# Reading a minibinder's interface with precorrin-2 dehydrogenase

The binder covers a mostly helical surface near the C-terminus of Clostridium precorrin-2 dehydrogenase, where aromatic and aliphatic side chains lie among charged ones. The binder has 88 residues, so every residue numbered above 88 here belongs to the target. All structures and outcomes below are computed predictions, with no experiment to confirm them.

Target sequence: MFKDNKEHIYGEEIDYSFISLLSNKINIGVIGGGRAGFIKIKHFLKTGCYVEVISKDFCEEVISLCEEFKGRLILIKSEFNYEFLENKHLILITTDDREINDNIKRYCDRNYKIYIESSSFKNGIGVIPVQRNLKNITFALNTKGGNPKGSVMLANKVQDLLEDYDDFIGLTTNIRNKAIKISKYKKEIIDFISCDDFKFFCDNHKEELVLKLYFEEEILNKLI

Starting binder: MDELSAKEIKALIRLSIRQVSPGFKKYSKIIEKLLDRLGEKYSDPRVKKAIKFFKELLKSDDEELRKFARKRISKILEDGITEEDFEE

Folding the sequences together gives this model.
């Protein structure tokens, strides 16, 4: 019986804990400037993070990101040093040197730095999910067993569903934000607008008409 | 309001019912008016009889009867009218 075997227990099930990071407050540190990291570097830039990459050399794909994401990407042509990690919220390890990677991971573990290893999702603490960004909605999806094609297929289906609600969420978020300022009626208003029947009228551009039927003009003028 | 379709009237009835706690009368008059408008969209006398029955239940002082009416109206709006709706 091998109750205390970390590797045996660790390899049987994978769970994830999701958080949403405010990307404009996040500085990503990347070790390595080659192709192995390109997709992940681009992901963090596209979502609005600040990214710094330390490497002796940079591939064309990574260099091209500087023009596209000017002001959010810094390339540091240098040998790796641990001072690079000190001011980073999240670390992306993209080198193929096992000993260097293990040393960086040990440093991150001791210093409670979250890190992602480009070569294998099981070797880091974090994994980049499939992420989709609509105008008013962001979602992410992982499969627990590592199924990239399955994740993309399901994300496409979820995105199709959410696109039908994107404008509705934007509209009702605006109404909700105004309703919070009317403490007496805020719960009633929020409950009223948070349903598919109200969405039906929003989709037909009749949301004001419906609100006029149920709320006094004084209240209505504060919402719209 | 006079140009509302049956689908729009049903949606307004569901919105009204959803906001009311069991037994709360706040939207009963709106629901009654919308039920009348819905009844005008149908020639089937069974629909008109059902609407009259539920209007009477919504006016009741008995909270359990009002709660029953709300649940029954919601089901009818999703599934359509059944023979059981006319037996009571």
């Amino acid at each position: 019986m091998f109750k205390d075997n970390k590797e045996h227990i660790y390899g049987e099930e994978i769970d994830y804990s999701f958080i949403s990071l405010l990307s404009n407050k996040i500085n990503i540190g990347v070790i390595g400037g080659g192709r192995a990291g390109f997709i992940k570097i681009k992901h963090f830039l596209k979502t609005g993070c600040y990214v710094e990459v330390i490497s002796k050399d940079f591939c064309e794909e990574v260099i091209s990101l500087c023009e596209e994401f000017k002001g959010r990407l810094i390339l540091i042509k240098s040998e790796f040093n641990y001072e690079f990690l000190e001011n980073k919220h999240l670390i992306l390890i993209t080198t193929d040197d096992r000993e260097i990677n293990d040393n960086i991971k040990r440093y991150c573990d001791r210093n409670y730095k979250i890190y992602i290893e480009s070569s294998s999702f099981k070797n880091g603490i974090g994994v980049i999910p499939v992420q989709r960004n609509l105008k008013n909605i962001t979602f992410a999806l992982n499969t627990k067993g590592g199924n990239p094609k399955g994740s993309v297929m399901l994300a496409n289906k979820v995105q199709d569903l959410l696109e039908d609600y994107d404008d509705f969420i934007g509209l009702t978020t605006n109404i909700r934000n105004k309703a919070i300022k009317i403490s007496k009626y805020k719960k009633e208003i929020i409950d009223f607008i948070s349903c598919d029947d109200f969405k039906f009228f929003c989709d037909n551009h009749k949301e004001e008409l419906v609100l006029k039927l149920y709320f006094e003009e004084e209240i209505l003028n504060k919402l719209i | 309001m006079d140009e509302l379709s049956a689908k729009e009237i049903k949606a307004l009835i569901r919105l009204s019912i959803r906001q009311v706690s069991p037994g709360f009368k706040k939207y009963s008059k709106i629901i009654e008016k919308l039920l009348d408008r819905l009844g005008e969209k149908y020639s089937d006398p069974r629909v008109k009889k059902a609407i009259k029955f539920f209007k009477e239940l919504l006016k009741s002082d008995d909270e359990e009867l009002r709660k029953f009416a709300r649940k029954r109206i919601s089901k009818i709006l999703e599934d359509g009218i059944t023979e059981e709706d006319f037996e009571e």

Each step makes one or more mutations in the incumbent, the best design so far, and they carry forward only if the variant outranks it.

## Helix 1 and the aromatic patch

Mutating glutamine 19 to asparagine leaves the ranking about level. This helix 1 residue rests against the target's Phe192, and the shorter amide still reaches the ring, which may be why little changes. The starting design remains the incumbent.

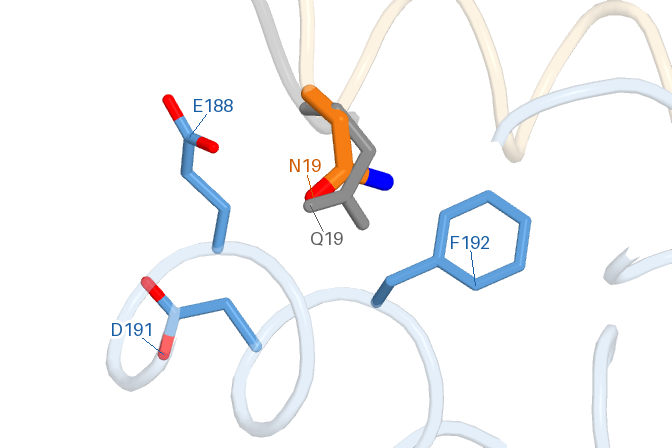
Glutamine 19 (gray) to asparagine (orange), with the target's Glu188, Asp191 and Phe192 in blue. These views use one predicted model apiece and draw its polar contacts as dashes; some don't hold up in repeat predictions, and the text doesn't count them.

Changing leucine 12 to glycine together with glutamine 19 to methionine ranks far lower. In the incumbent, Leu12 of helix 1 nestles against the target's Phe201, Val210 and Leu213, and its backbone hydrogen-bonds to Tyr214. Glycine removes that nonpolar side chain and tends to loosen helices. This is a plausible cause, but the variant cannot be placed reliably on the target, and the step does not separate the mutations.

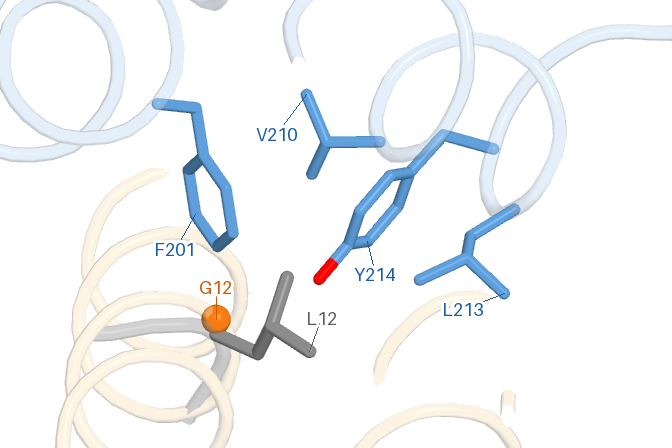
Leucine 12 to glycine, beside the target's Phe201, Val210, Leu213 and Tyr214.

Leucine 12 to tryptophan, made alone, scores far below the incumbent. The model finds no dependable arrangement for the complex. Tryptophan is also hydrophobic, so the likely difficulty is fitting its broad rings into the space leucine occupies.

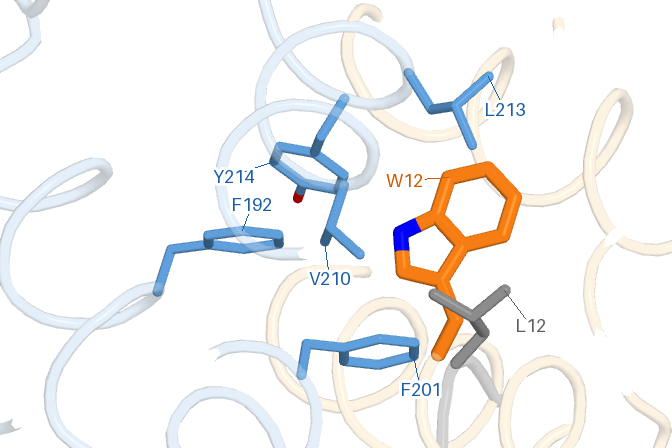
Leucine 12 to tryptophan, among the target's Phe192, Phe201, Val210, Leu213 and Tyr214.

## Both helices at the target's Tyr214

With leucine 12 to isoleucine and isoleucine 30 to valine, the design is far less likely to bind, by the model. Leu12 and helix 2's Ile30 both meet the target's Tyr214 in the incumbent, while their replacements' contacts are uncertain. Isoleucine branches nearer the backbone than leucine, and valine is a carbon short of isoleucine, so either mutation could disturb the fit.

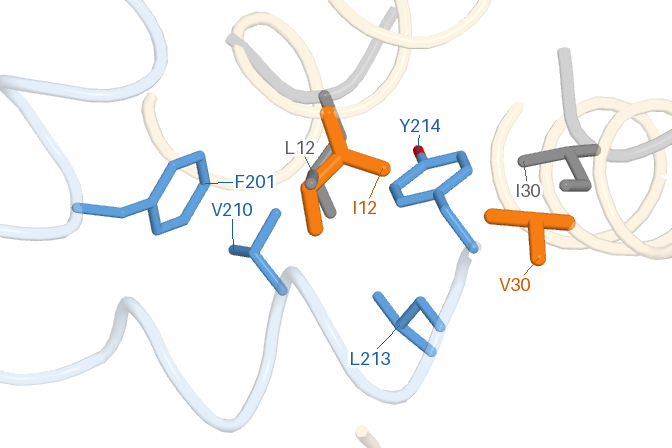
Leucine 12 to isoleucine and isoleucine 30 to valine, with the target's Phe201, Val210, Leu213 and Tyr214.

Isoleucine 30 to valine by itself ranks lower. No trustworthy placement emerges, but the missing carbon may be needed to reach the target's Tyr214. The drop is smaller than for the pair, suggesting that isoleucine at position 12 adds a cost of its own.

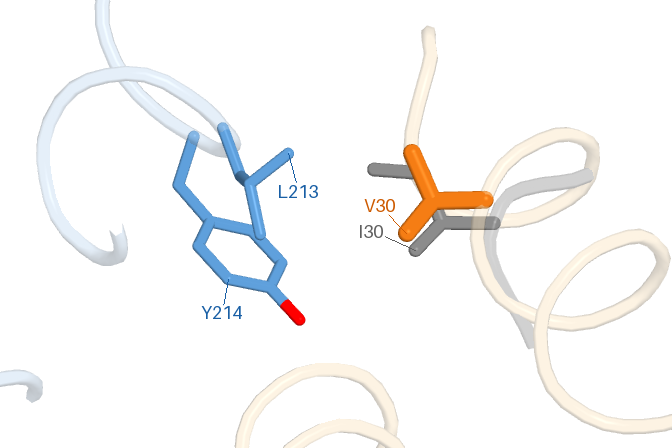
Isoleucine 30 to valine, near the target's Leu213 and Tyr214.

## Helix 1 and its charged neighbours

Arginine 14 to asparagine is predicted to bind more weakly. On helix 1, Arg14 lies against the target's Asp197 and forms a salt bridge, a close pairing of opposite charges. Asparagine has neither the charge nor the reach, which could explain the decline, although the new complex is too uncertain to inspect.

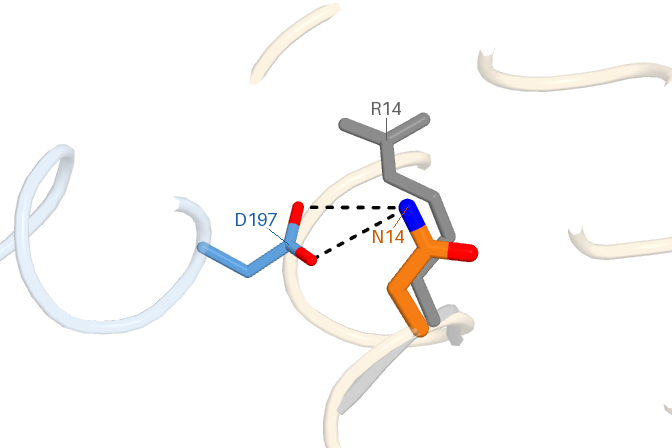
Arginine 14 to asparagine, opposite the target's Asp197.

Glutamine 19 to isoleucine ranks about even with the incumbent. The nonpolar side chain keeps the contact with the target's Phe192 and adds Tyr214. Meanwhile the target's Glu188 loses its salt bridge with the binder's Lys26 and its hydrogen bond with Tyr27. The gain and losses may cancel, and glutamine stays.

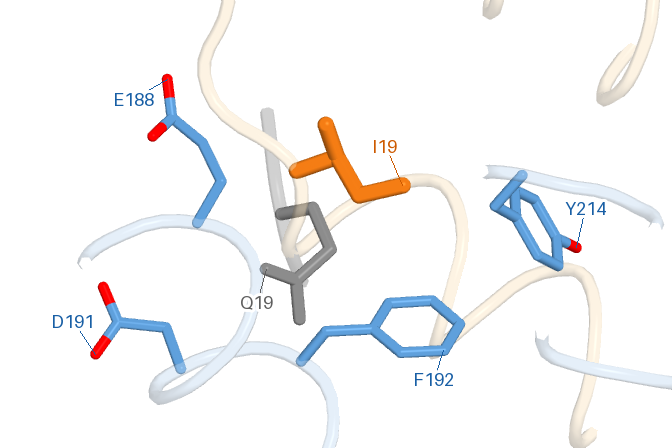
Glutamine 19 to isoleucine, with the target's Glu188, Asp191, Phe192 and Tyr214.

Arginine 14 to glutamine scores below the incumbent. Its position on the target is unresolved. Glutamine is longer than asparagine but equally neutral, so both results point to the value of a long, positive side chain facing the target's Asp197.

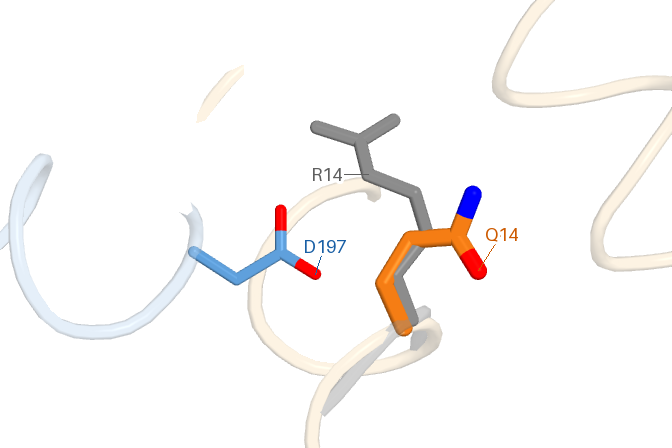
Arginine 14 to glutamine, beside the target's Asp197.

Combining glutamate 8 to aspartate with leucine 12 to arginine ranks far worse. The incumbent's Glu8, on helix 1, lies along the target's Phe200 and Phe201 and pairs with Lys206. Aspartate shortens that reach, while arginine brings a charge into the hydrophobic surroundings of position 12. Either could be responsible, and the model offers no reliable geometry to decide.

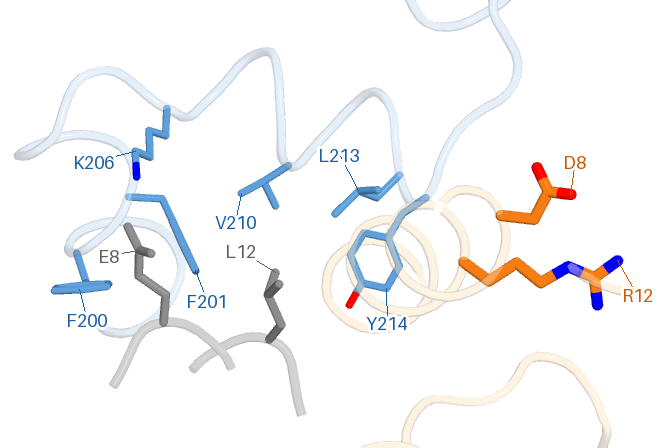
Glutamate 8 to aspartate and leucine 12 to arginine, overlaid on the earlier design's pose, with the target's Phe200, Phe201, Lys206, Val210, Leu213 and Tyr214.

Proline 22 to lysine ranks far higher and becomes the incumbent. Pro22, at the end of helix 1, has no consistent contact with the target, and lysine only grazes Lys187 and Asp191, so direct contacts hardly explain the gain. Replacing proline frees the backbone and restores its amide hydrogen, which may let the binder settle differently. Elsewhere, Glu8 now leans on the target's Lys206, Leu15 meets Cys195, and Gln19 hydrogen-bonds to the backbone of Glu188, while Leu12 leaves Leu213 and Leu15 leaves Phe201.

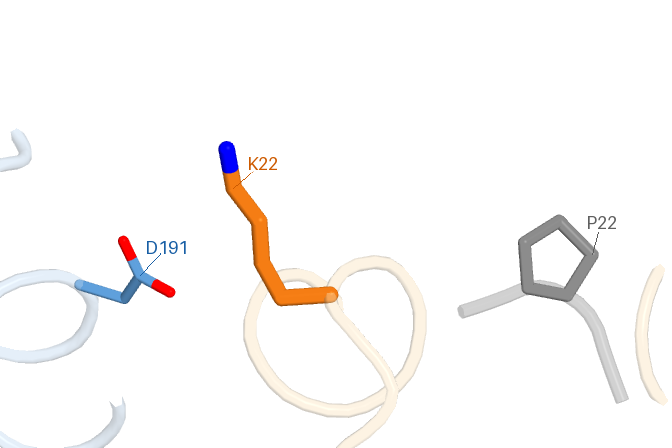
Proline 22 to lysine near the target's Asp191, with the old binder overlaid on the new pose.

With Lys22 in place, glutamate 8 to isoleucine plus leucine 12 to valine is predicted to bind far more weakly. Isoleucine cannot form a salt bridge with the target's Lys206, and valine offers less bulk to Phe201, Val210 and Tyr214. The variant has no convincing placement, and this step cannot apportion the loss.

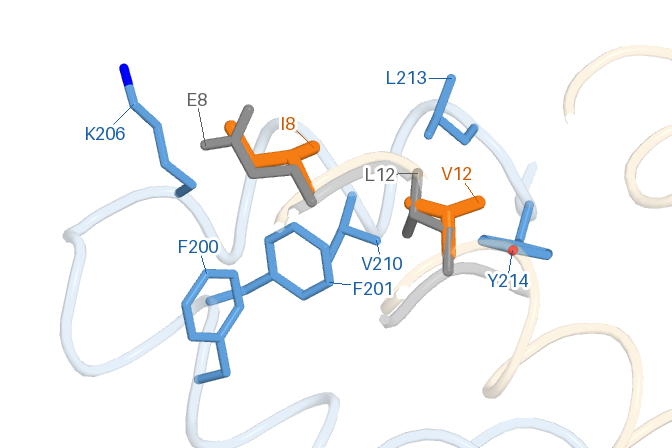
Glutamate 8 to isoleucine and leucine 12 to valine, with the target's Phe200, Phe201, Lys206, Val210, Leu213 and Tyr214.

## From the binder's loop to the aromatic patch

Phenylalanine 24 to tyrosine scores above the incumbent and is carried forward. Phe24, in the loop between helices 1 and 2, rests on the target's Lys187, Glu188 and Asp191. Tyrosine still lies against the latter two and adds hydrogen bonds to Asp191 and the backbone of Lys187 and Glu188. Its hydroxyl seems to suit this polar edge, even though Glu8 no longer presses against Lys206.

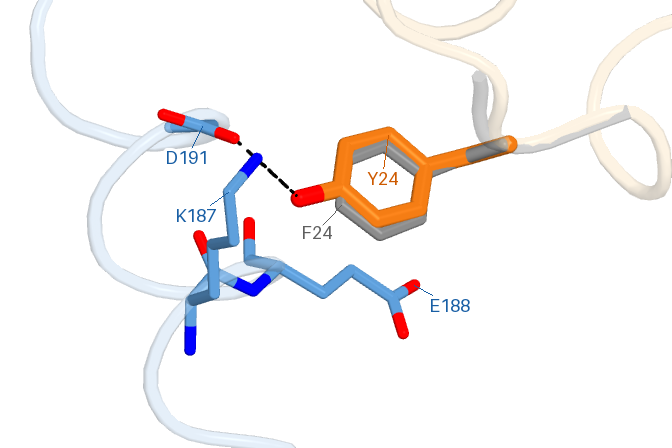
Phenylalanine 24 to tyrosine, beside the target's Lys187, Glu188 and Asp191.

Leucine 12 to valine, now on its own, ranks far lower. Valine touches the target's Phe201, Leu213 and Tyr214, but gives up Val210 and the backbone hydrogen bond to Tyr214. Since both a larger and a smaller hydrophobic residue fare poorly here, the site appears to select for leucine's shape.

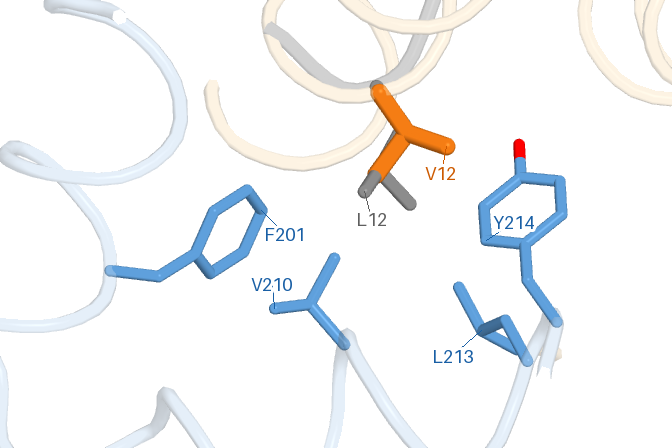
Leucine 12 to valine, among the target's Phe201, Val210, Leu213 and Tyr214.

## Around the target's Glu188

Glutamine 19 to methionine with lysine 26 to arginine is predicted to bind more tightly, and both mutations join the incumbent. Met19 trades a hydrogen bond to the target's Glu188 backbone for packing against Glu188 and Asp191, while keeping Phe192. On helix 2, Arg26 preserves the salt bridge to Glu188 and adds a hydrogen bond to the backbone of Tyr214. The binder's Tyr24 loses its bond to Lys187. Methionine's flexible nonpolar chain or arginine's extra hydrogen-bond donors could account for the gain, but neither is tested alone.

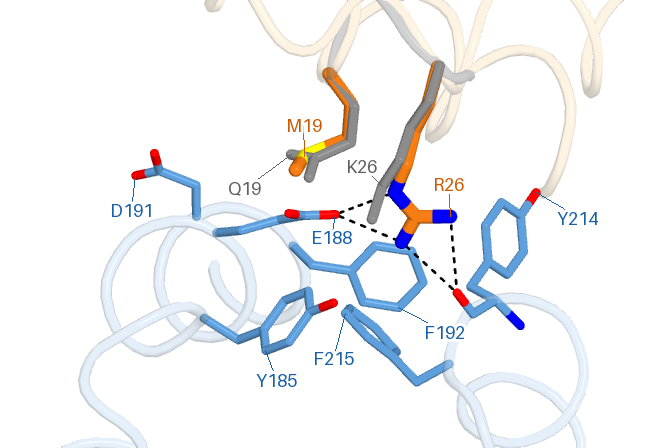
Glutamine 19 to methionine and lysine 26 to arginine, with target residues including Glu188, Asp191, Phe192 and Tyr214.

Tyrosine 27 to tryptophan ranks worse. Tyr27, on helix 2, hydrogen-bonds to the target's Glu188 and sits against Glu188, Phe192 and Tyr214. Tryptophan keeps all of this except the packing on Glu188. Farther away, Leu12 loses its backbone bond to Tyr214, Tyr24 loses its bond to the Glu188 backbone, and Leu15 exchanges Phe198 for Phe201. The larger ring system may nudge the rest of the interface out of place.

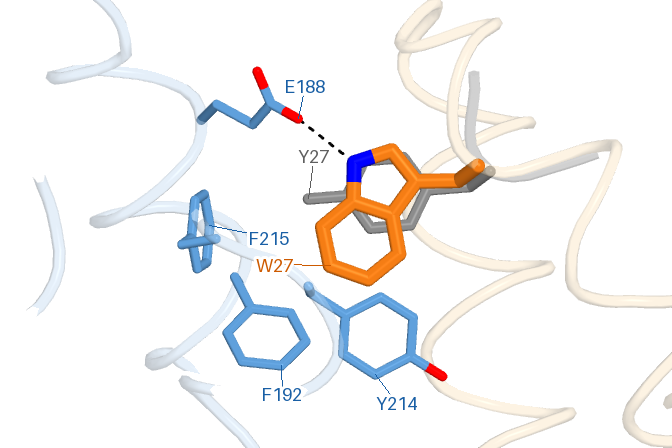
Tyrosine 27 to tryptophan, with the target's Glu188, Phe192, Tyr214 and Phe215.

## The whole interface

The best design carries proline 22 to lysine, phenylalanine 24 to tyrosine, glutamine 19 to methionine and lysine 26 to arginine. It ranks far above the start, and its interface is predicted with confidence.

Final binder: MDELSAKEIKALIRLSIRMVSKGYKRYSKIIEKLLDRLGEKYSDPRVKKAIKFFKELLKSDDEELRKFARKRISKILEDGITEEDFEE

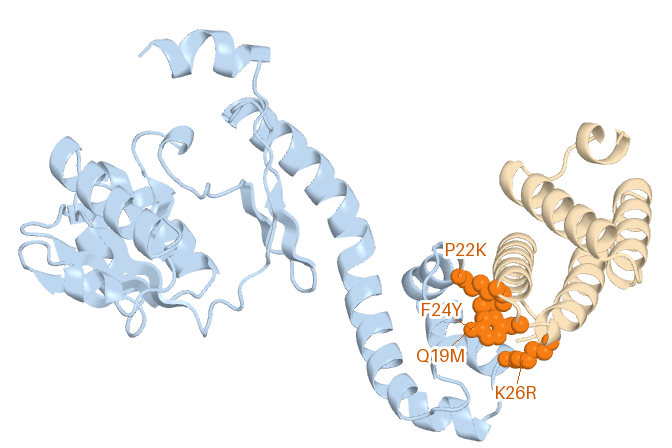
The final complex, with the target in pale blue, the binder in pale orange and the side chains that differ from the start as orange spheres.

The predictions favor a closely fitted nonpolar face on the target's aromatic patch: leucine at binder position 12, isoleucine over valine at 30, and tyrosine over tryptophan at 27. Ala11 and Leu15 share that face but are untested. Around it, they favor arginine at 14 for the target's Asp197, tyrosine at 24 for Glu188 and Asp191, lysine over proline at 22, and Met19 with Arg26 as a pair. Glu8 retains its salt bridge to the target's Lys206, though its separate contribution is unknown. The changes to avoid, by the model, are reshaping Leu12, trimming Ile30, enlarging Tyr27 and replacing Arg14 with a neutral amide.